# Recognition of a DUF4258 protein by a nanobody

The target was a DUF4258 domain-containing protein from Aquificae, possibly a single domain of it.

Target sequence: MSYNSCELSNHFWLKWEERKKFMLKKGITPETIKKFALNPDIVLPDDVYPSRAWHIKRISGRCLKIVVEPSGDKLIVITAYFDRTLKRKGLCG

Starting nanobody, numbered sequentially like the target: DVQLQASGGGSVQAGGSLRLSCVASQNISSLNAMGWYRQVPGSQRERVALIAGSFIDYAGSVEGRFTISRDNAKNSIYLQMNNLKPEDSAVYYCRALNFGSYWGQGTQVTVSS

Folding the sequences together gives this model.
């Protein structure tokens, strides 16, 4: 089974206002985040919330970490950002 | 809808070794994480080891003593536990990510001093 759709949470939009200049400069839009959430390069568990996972997309030597939570057949994006720890661990290509 | 079956627990003296196995009921992409967690009564489950593709991560308390491995052809992960200590005593659970999060039943590891 795969998720057929993806939604961006209220928390995502709150954090987007802080991050959008950097994200848009890198060519990352809310729509590309939804696409990447549905087609990640690697899937890791969330450290704190068992119902969540990290959908990781490798972009130009960086890791875009998209924190997601399933809700029925939809995937809810909680937040998204470039993760420096994953880069230091060599996940980002 | 993934079923996980963990095995290999038991009792052992300090300094001994055990090997845990976990078999998934269906194929899971190697890019999706599988891992081992452990829980002592009254505490939260803690992550012991994680594997996803070539990425492997260990809790600091077990690094150098425990080795996680994955055999995708057998839908399985393993945890080789060497130089066991009494503080490693816990119920060990396997976990897989596959359109959600799935847990196996626990297997008890008991290390006597």
């Amino acid at each position: 089974m795969s998720y057929n759709s993806c939604e961006l949470s209220n928390h995502f939009w709150l954090k987007w206002e802080e991050r959008k200049k950097f994200m848009l400069k890198k060519g990352i839009t809310p729509e590309t985040i939804k696409k990447f959430a549905l087609n990640p390069d690697i899937v890791l568990p969330d450290d704190v919330y068992p119902s969540r996972a990290w959908h990781i997309k490798r972009i130009s030597g960086r890791c875009l970490k998209i924190v997601v939570e399933p809700s029925g057949d939809k995937l809810i994006v909680i937040t998204a950002y470039f993760d420096r720890t994953l880069k230091r661990k060599g996940l980002c290509g | 809808d993934v079923q996980l079956q963990a095995s290999g627990g038991g009792s052992v003296q300090a300094g001994g070794s055990l090997r845990l196995s976990c078999v998934a009921s269906q194929n899971i992409s190697s890019l999706n994480a599988m891992g081992w967690y452990r829980q002592v009564p009254g505490s939260q489950r803690e992550r012991v080891a994680l594997i996803a593709g070539s990425f492997i991560d260990y809790a600091g308390s077990v690094e150098g003593r425990f080795t996680i491995s994955r055999d995708n052809a057998k839908n399985s992960i393993y945890l080789q536990m060497n130089n066991l200590k009494p503080e490693d005593s816990a119920v060990y659970y396997c976990r897989a990510l596959n359109f959600g999060s799935y847990w196996g039943q626990g297997t008890q590891v008991t290390v006597s001093s």

All structures and outcomes described here were computed, and none was measured by experiment.

## CDR3 and CDR2 at the target surface

The first variant carried Leu97Tyr in the nanobody's CDR3, where the leucine had lain against target Val43, Leu44 and Pro45. The substitution was predicted to be tolerated. Tyrosine kept Val43 and exchanged the other two for target Ala53, while binder Tyr37 and Arg95 gained polar contacts with target Asp47. Gains and losses apparently balanced, and the starting design remained the parent, the best design so far.

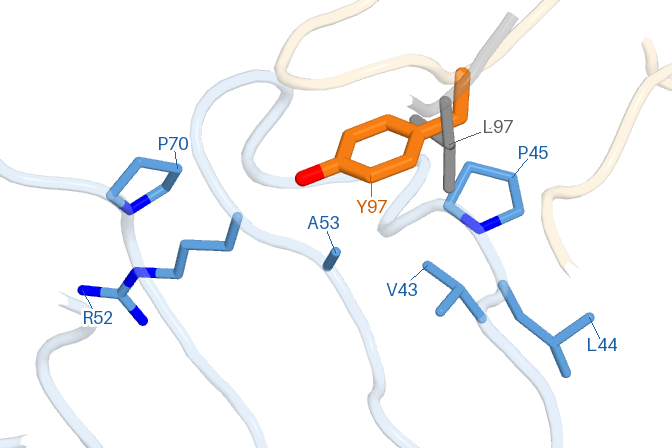
Leu97Tyr near target Val43, Leu44, Pro45 and Ala53, with the old side chain gray, the new one orange and target residues blue. Here and below, any dashes link polar atoms that lie close in one sampled model; the text counts only contacts that most of the models share.

Phe55Tyr + Asp57Gln + Phe99Val altered CDR2 and CDR3 together. Phe55 had touched target Leu44, Lys89 and Leu91, Asp57 had formed a salt bridge with Lys89, and Phe99 had covered the target's N-terminus, Met1 to Tyr3. This combination was also predicted to be tolerated, and the parent stayed. In a shifted pose, Tyr55 kept the same partners, Gln57 only grazed target Asp47, and Val99 met target Tyr3 and Pro40. The salt bridge thus seemed dispensable, at least in this setting.

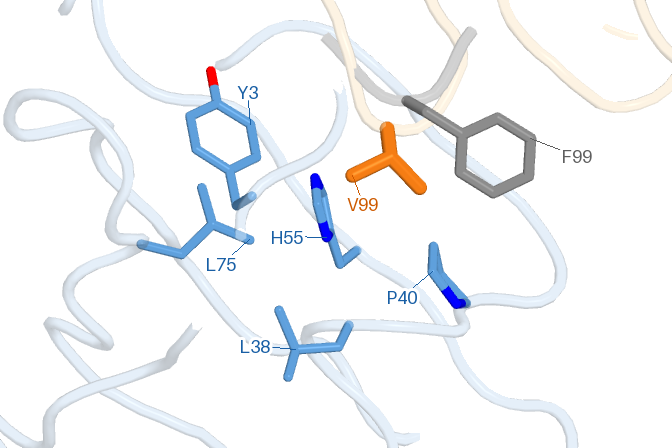
Phe99Val near target Tyr3 and Pro40, with the parent superposed on the new pose.

Ser101Lys replaced a CDR3 serine that only brushed target Pro50. It was predicted to be severely damaging and was discarded. The complex could no longer be modelled with confidence. A long, charged side chain may fit poorly here, but so faint an original contact does not explain the result.

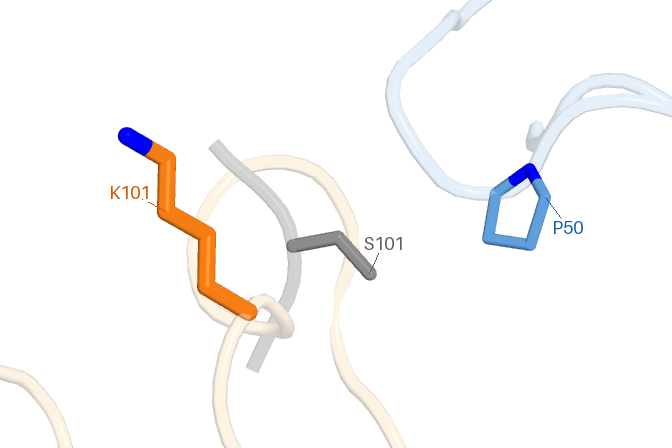
Ser101Lys beside target Pro50, with the variant superposed on the parent's pose.

## CDR1 and CDR3 along the target strand

Asn32Pro changed a CDR1 residue that rested on target Val43, between two neighbors whose backbones hydrogen-bonded to that same valine. The prediction was of severe damage, and the parent was kept. No reliable binding arrangement emerged. Proline restricts backbone geometry and lacks an amide hydrogen, so it probably disturbed the pairing of CDR1 with the target strand.

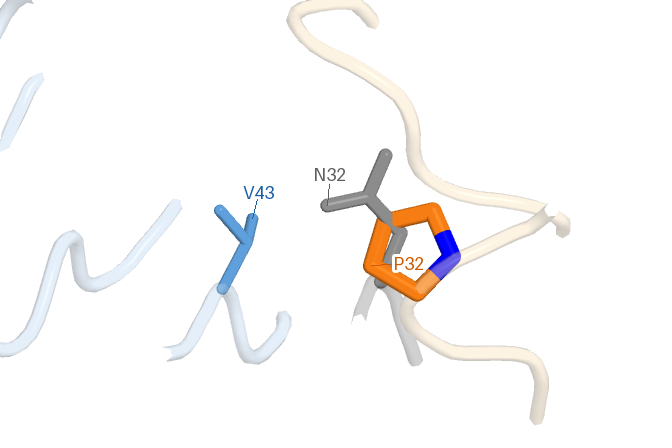
Asn32Pro next to target Val43.

In Leu31Gln + Leu97Val + Gly100Leu, the replaced residues were Leu31, paired through its backbone with target Val43; Leu97, lying on target Val43 to Pro45; and Gly100, scarcely reaching target Tyr3 and Pro70. The variant was predicted to be strongly advantageous and became the parent.

Gln31 preserved the backbone bond, the smaller Val97 kept all of leucine's partners, and Leu100 settled against Pro70. Binder Tyr37 now packed against and hydrogen-bonded to target Asp47, and binder Arg95 leaned on Pro45. A closer fit of CDR3 is a plausible explanation, although no single substitution can be credited.

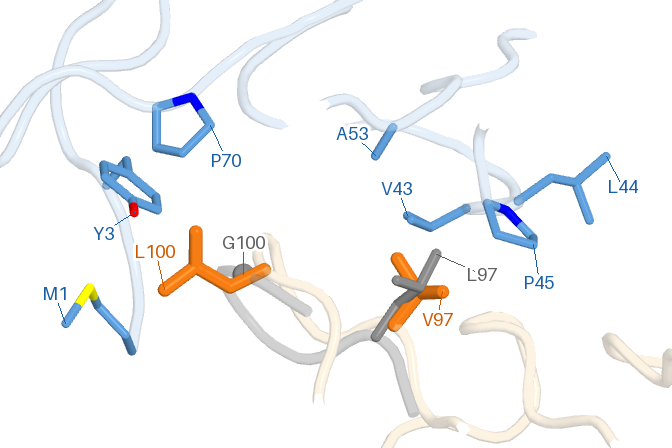
Leu97Val and Gly100Leu with target Tyr3, Val43, Leu44, Pro45 and Pro70.

Ala33Glu + Leu50Phe + Leu100Ile involved all three CDRs. Ala33 had shared a backbone hydrogen bond with target Val43 and touched Leu44, while Leu50 had contacted target Pro45 and Leu100 target Pro70. Together the substitutions were predicted to be highly damaging, and they were dropped. The nanobody's placement became uncertain. Added charge and bulk against the nonpolar strand may have been responsible, but the three effects could not be separated.

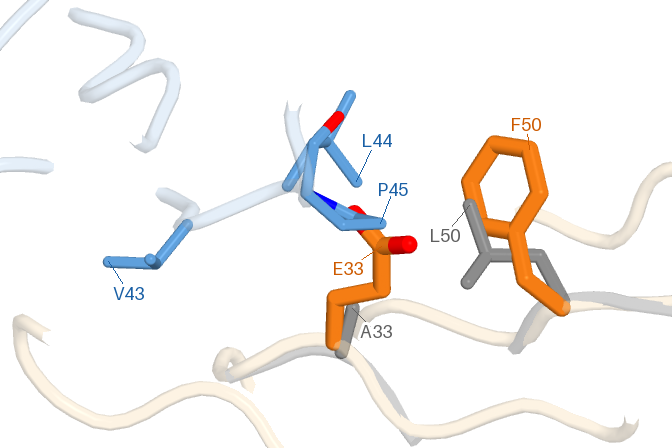
Ala33Glu and Leu50Phe at target Val43, Leu44 and Pro45, superposed on the parent's pose.

## The end of CDR3 and position 33

Tyr102Gln removed a CDR3 ring that had no lasting contact with the target. It was predicted to be tolerated, though it was not adopted. Glutamine likewise found no steady partner. Binder Tyr37 lost its packing on target Asp47, and binder Arg95 its contacts with Pro45 and Asp47, without evident cost, so those details seemed to have some latitude.

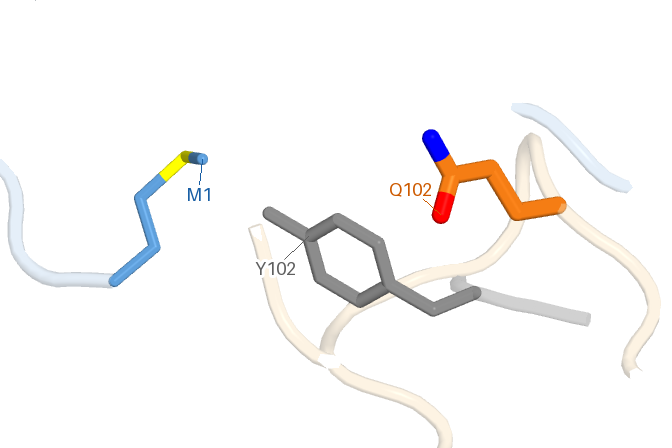
Tyr102Gln shown with target Met1.

Ala33Trp put the largest side chain in place of the alanine that paired with target Val43 and touched Leu44. Severe damage was predicted, leaving the parent in place. The model gave no dependable pose. Hydrogen bonds between backbones hold two chains close together, and there was probably no room for an indole ring.

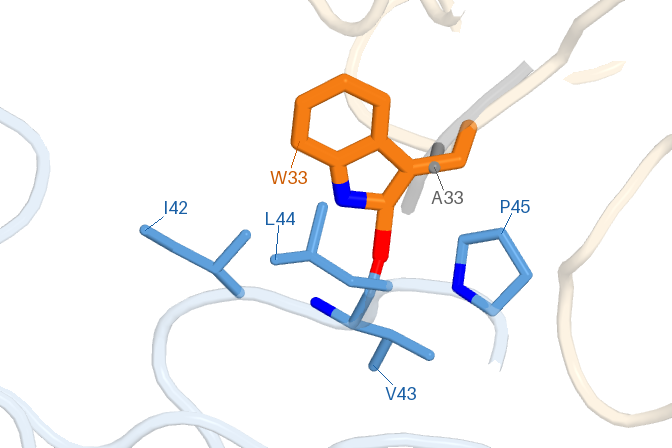
Ala33Trp against the target segment from Ile42 to Pro45.

Ala33Asn placed a much smaller, polar side chain at the same contact with target Val43 and Leu44. It too was predicted to be severely damaging and was set aside. Again the complex lacked a well-defined arrangement. The failure of both an aromatic ring and a modest amide suggested a tight space suited to little more than a methyl group.

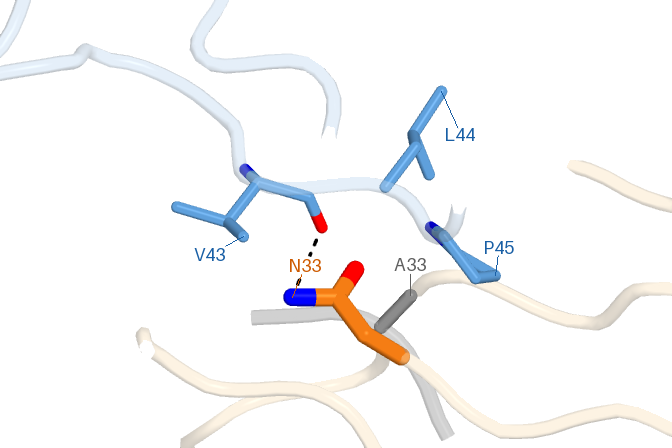
Ala33Asn against target Val43, Leu44 and Pro45.

## The acidic loop and the helix flank

Arg95Asn shortened and neutralized a CDR3 residue that, in the parent, lay along target Pro45 and formed a salt bridge with Asp47. This was predicted to be highly damaging, and arginine was retained. Asn95 made no persistent target contact, and binder Tyr37 lost its hold on Asp47 as well. Asparagine presumably lacked the reach and charge to engage the acidic loop. Since Tyr102Gln had shed several of these contacts harmlessly, arginine may also have helped to shape the binding surface.

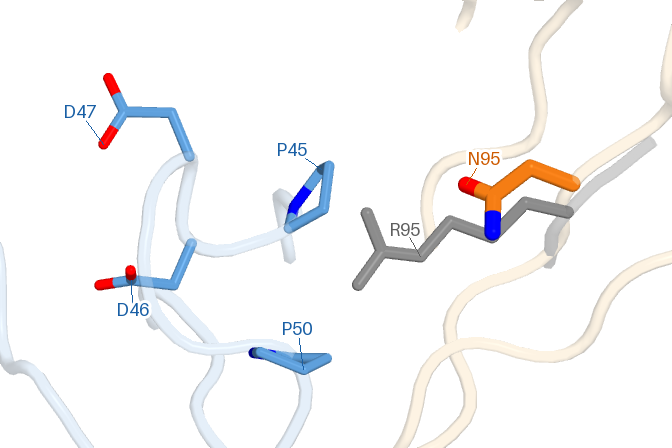
Arg95Asn facing target Pro45, Asp46, Asp47 and Pro50.

Phe55Glu exchanged the CDR2 ring that rested on Lys89 of the target helix and on nearby Leu91 for an acid. The variant was predicted to be severely damaging and was not kept. No credible pose was found. Although glutamate could in principle pair with the lysine, the position appeared to need a broad nonpolar face against the leucine and the lysine's hydrocarbon stem.

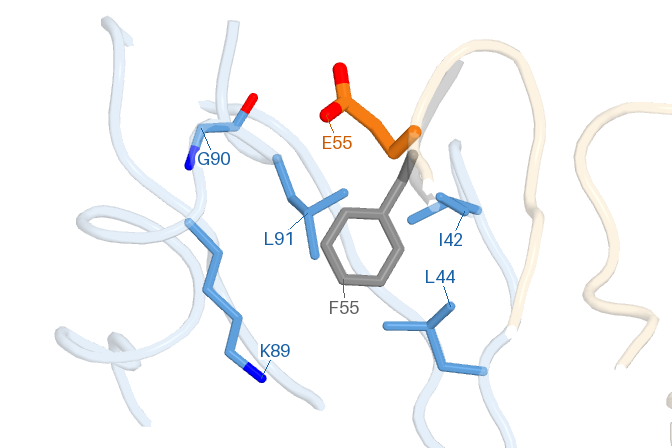
Phe55Glu among target Leu44, Lys89 and Leu91.

## Side chains around the rim

Tyr102Phe removed only the hydroxyl from the CDR3 tyrosine that lacked a regular target partner. As with glutamine, the change was predicted to be tolerated, and the parent stood. Phenylalanine also stayed clear of the target, consistent with a position outside the interface.

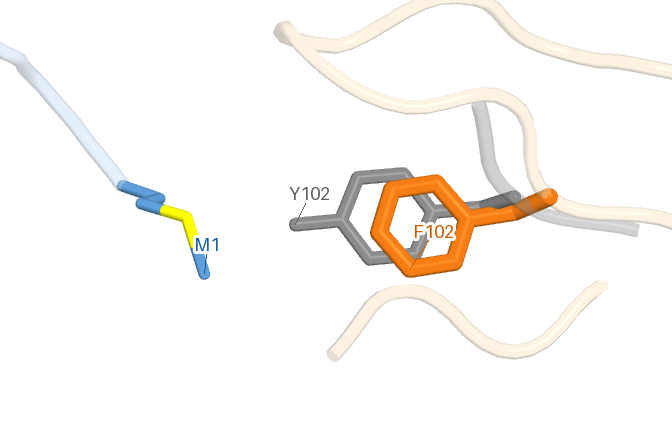
Tyr102Phe shown with target Met1.

Ala52Val + Phe55Val + Asp57Asn remodelled CDR2, where Ala52 had touched target Ile42, Phe55 had covered target Lys89 and Leu91, and Asp57 had paired with Lys89. The set was predicted to be very damaging and was rejected. Val52 contacted target Leu44 instead of Ile42, Val55 reached only Leu91, and Asn57 had no stable partner. New contacts from binder Arg95 to the target Pro50 backbone and from binder Leu100 to target Tyr3 did not compensate. Losing both the ring and the salt bridge at Lys89 was a likely cause, though Val52 may have contributed.

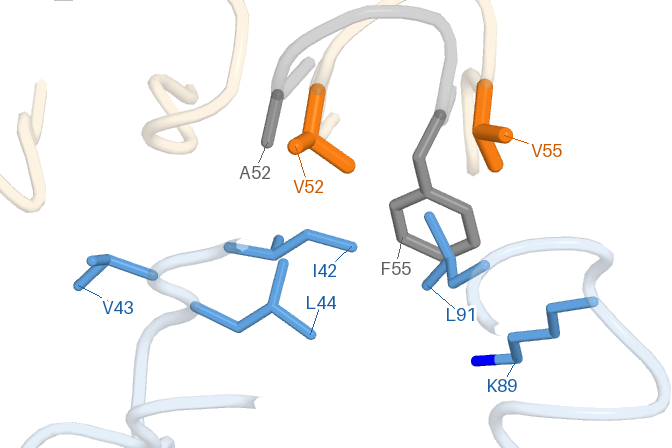
Ala52Val and Phe55Val with target Ile42, Leu44, Lys89 and Leu91.

Ala52Phe + Asp57Trp + Phe99Tyr enlarged the alanine on target Ile42, the aspartate paired with target Lys89, and the phenylalanine that now lay among target Ser2, Tyr3, His55 and Leu75. Here too the prediction was of severe damage, so the parent was unchanged. The nanobody could not be placed reliably. Two new rings may have crowded CDR2, but none of these substitutions was examined alone.

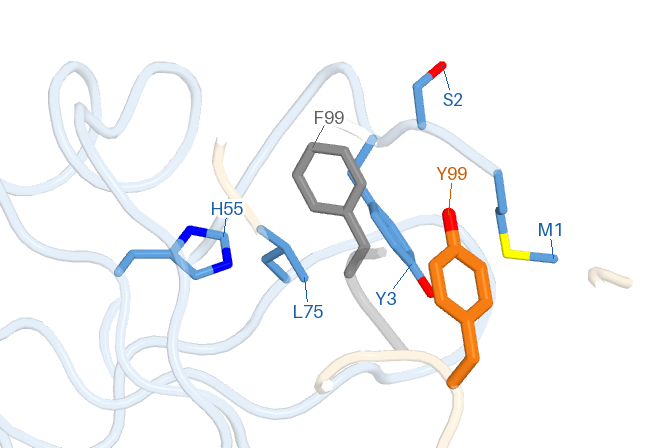
Phe99Tyr near target Ser2, Tyr3, His55 and Leu75, superposed on the parent's pose.

## The target's N-terminus, strand and helix

Phe99Asn on its own replaced the CDR3 ring lying against target Ser2, Tyr3, His55 and Leu75 with a small amide. It was predicted to be advantageous, and this variant became the parent. Asn99 stayed against Tyr3 and hydrogen-bonded to His55. Binder Gln31 gained packing on target Ile42, while binder Val97 left target Val43 and binder Leu100 left target Pro70. This partly polar site seemed to suit a compact hydrogen-bonding group better than a large nonpolar one.

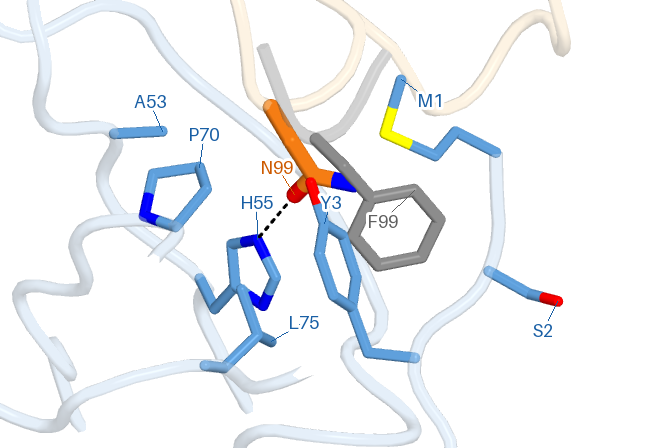
Phe99Asn near target Met1, Tyr3, His55 and Leu75.

Asn32Arg + Ala33Asp + Ser101Asp introduced three charges. Asn32 had touched target Val43, Ala33 had paired with Val43 and touched Leu44, and Ser101 had no regular contact. The variant was predicted to be highly damaging and was not carried forward. It yielded no trustworthy pose. Aspartate at position 33 was a natural suspect, given the similarly sized asparagine tried there, although the other substitutions could have contributed.

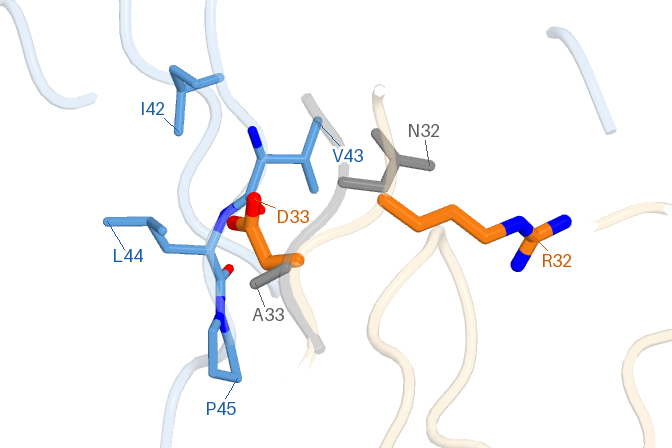
Asn32Arg and Ala33Asp along target Ile42 to Pro45, superposed on the parent's pose.

Phe55Trp enlarged the CDR2 ring, which in this parent contacted target Leu44, Lys89 and Leu91. The substitution was predicted to be advantageous and was adopted. Tryptophan kept those partners, extended to Leu86 in the target helix and hydrogen-bonded to the backbone of Lys89. The indole probably covered more of the nonpolar patch while supplying a hydrogen-bond donor that phenylalanine lacks.

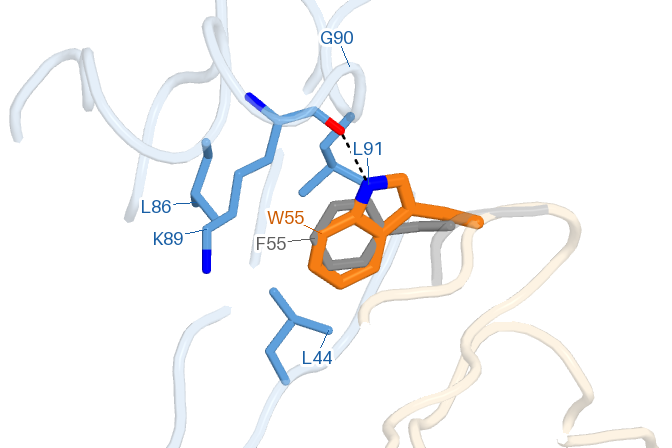
Phe55Trp with target Leu44, Leu86, Lys89 and Leu91.

## What the target asks of a binder

The best design carried Leu31Gln + Phe55Trp + Leu97Val + Phe99Asn + Gly100Leu. It was predicted to be far better than the starting nanobody, with a confidently modelled interface.

Final sequence: DVQLQASGGGSVQAGGSLRLSCVASQNISSQNAMGWYRQVPGSQRERVALIAGSWIDYAGSVEGRFTISRDNAKNSIYLQMNNLKPEDSAVYYCRAVNNLSYWGQGTQVTVSS

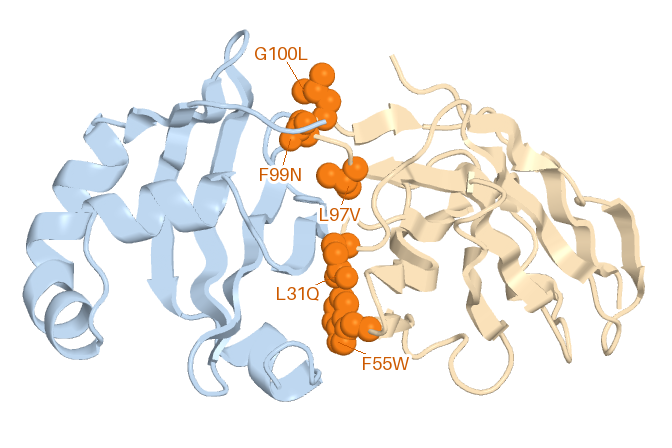
The final complex, with the target pale blue, the nanobody pale orange and the substituted side chains as orange spheres.

The predictions favored a binder anchored on the target segment from Ile42 to Pro45. Binder positions 31 and 33 paired with Val43 through their backbones, with alanine preferred at 33 and Asn32 retained between them. Binder Leu50, Ala52 and Val97 supplied nonpolar packing along this segment, and binder Arg95, together with framework Tyr37 and Arg47, engaged target Asp47.

On one flank, target Leu44, Leu86, Lys89 and Leu91 favored a large aromatic at binder position 55, with tryptophan the best of those tried and Asp57 pairing with the lysine. On the other, the predictions favored a small polar residue at 99, where asparagine touched target Tyr3 and, in the final model, hydrogen-bonded to the backbone of target Met1. Position 102 accepted both replacements tried.

The predictions argued against proline at 32, anything larger than alanine at 33, an acid at 55, a short neutral residue at 95 and lysine at 101. They also disfavored combined changes that crowded CDR2 or stripped away its contacts with target Lys89.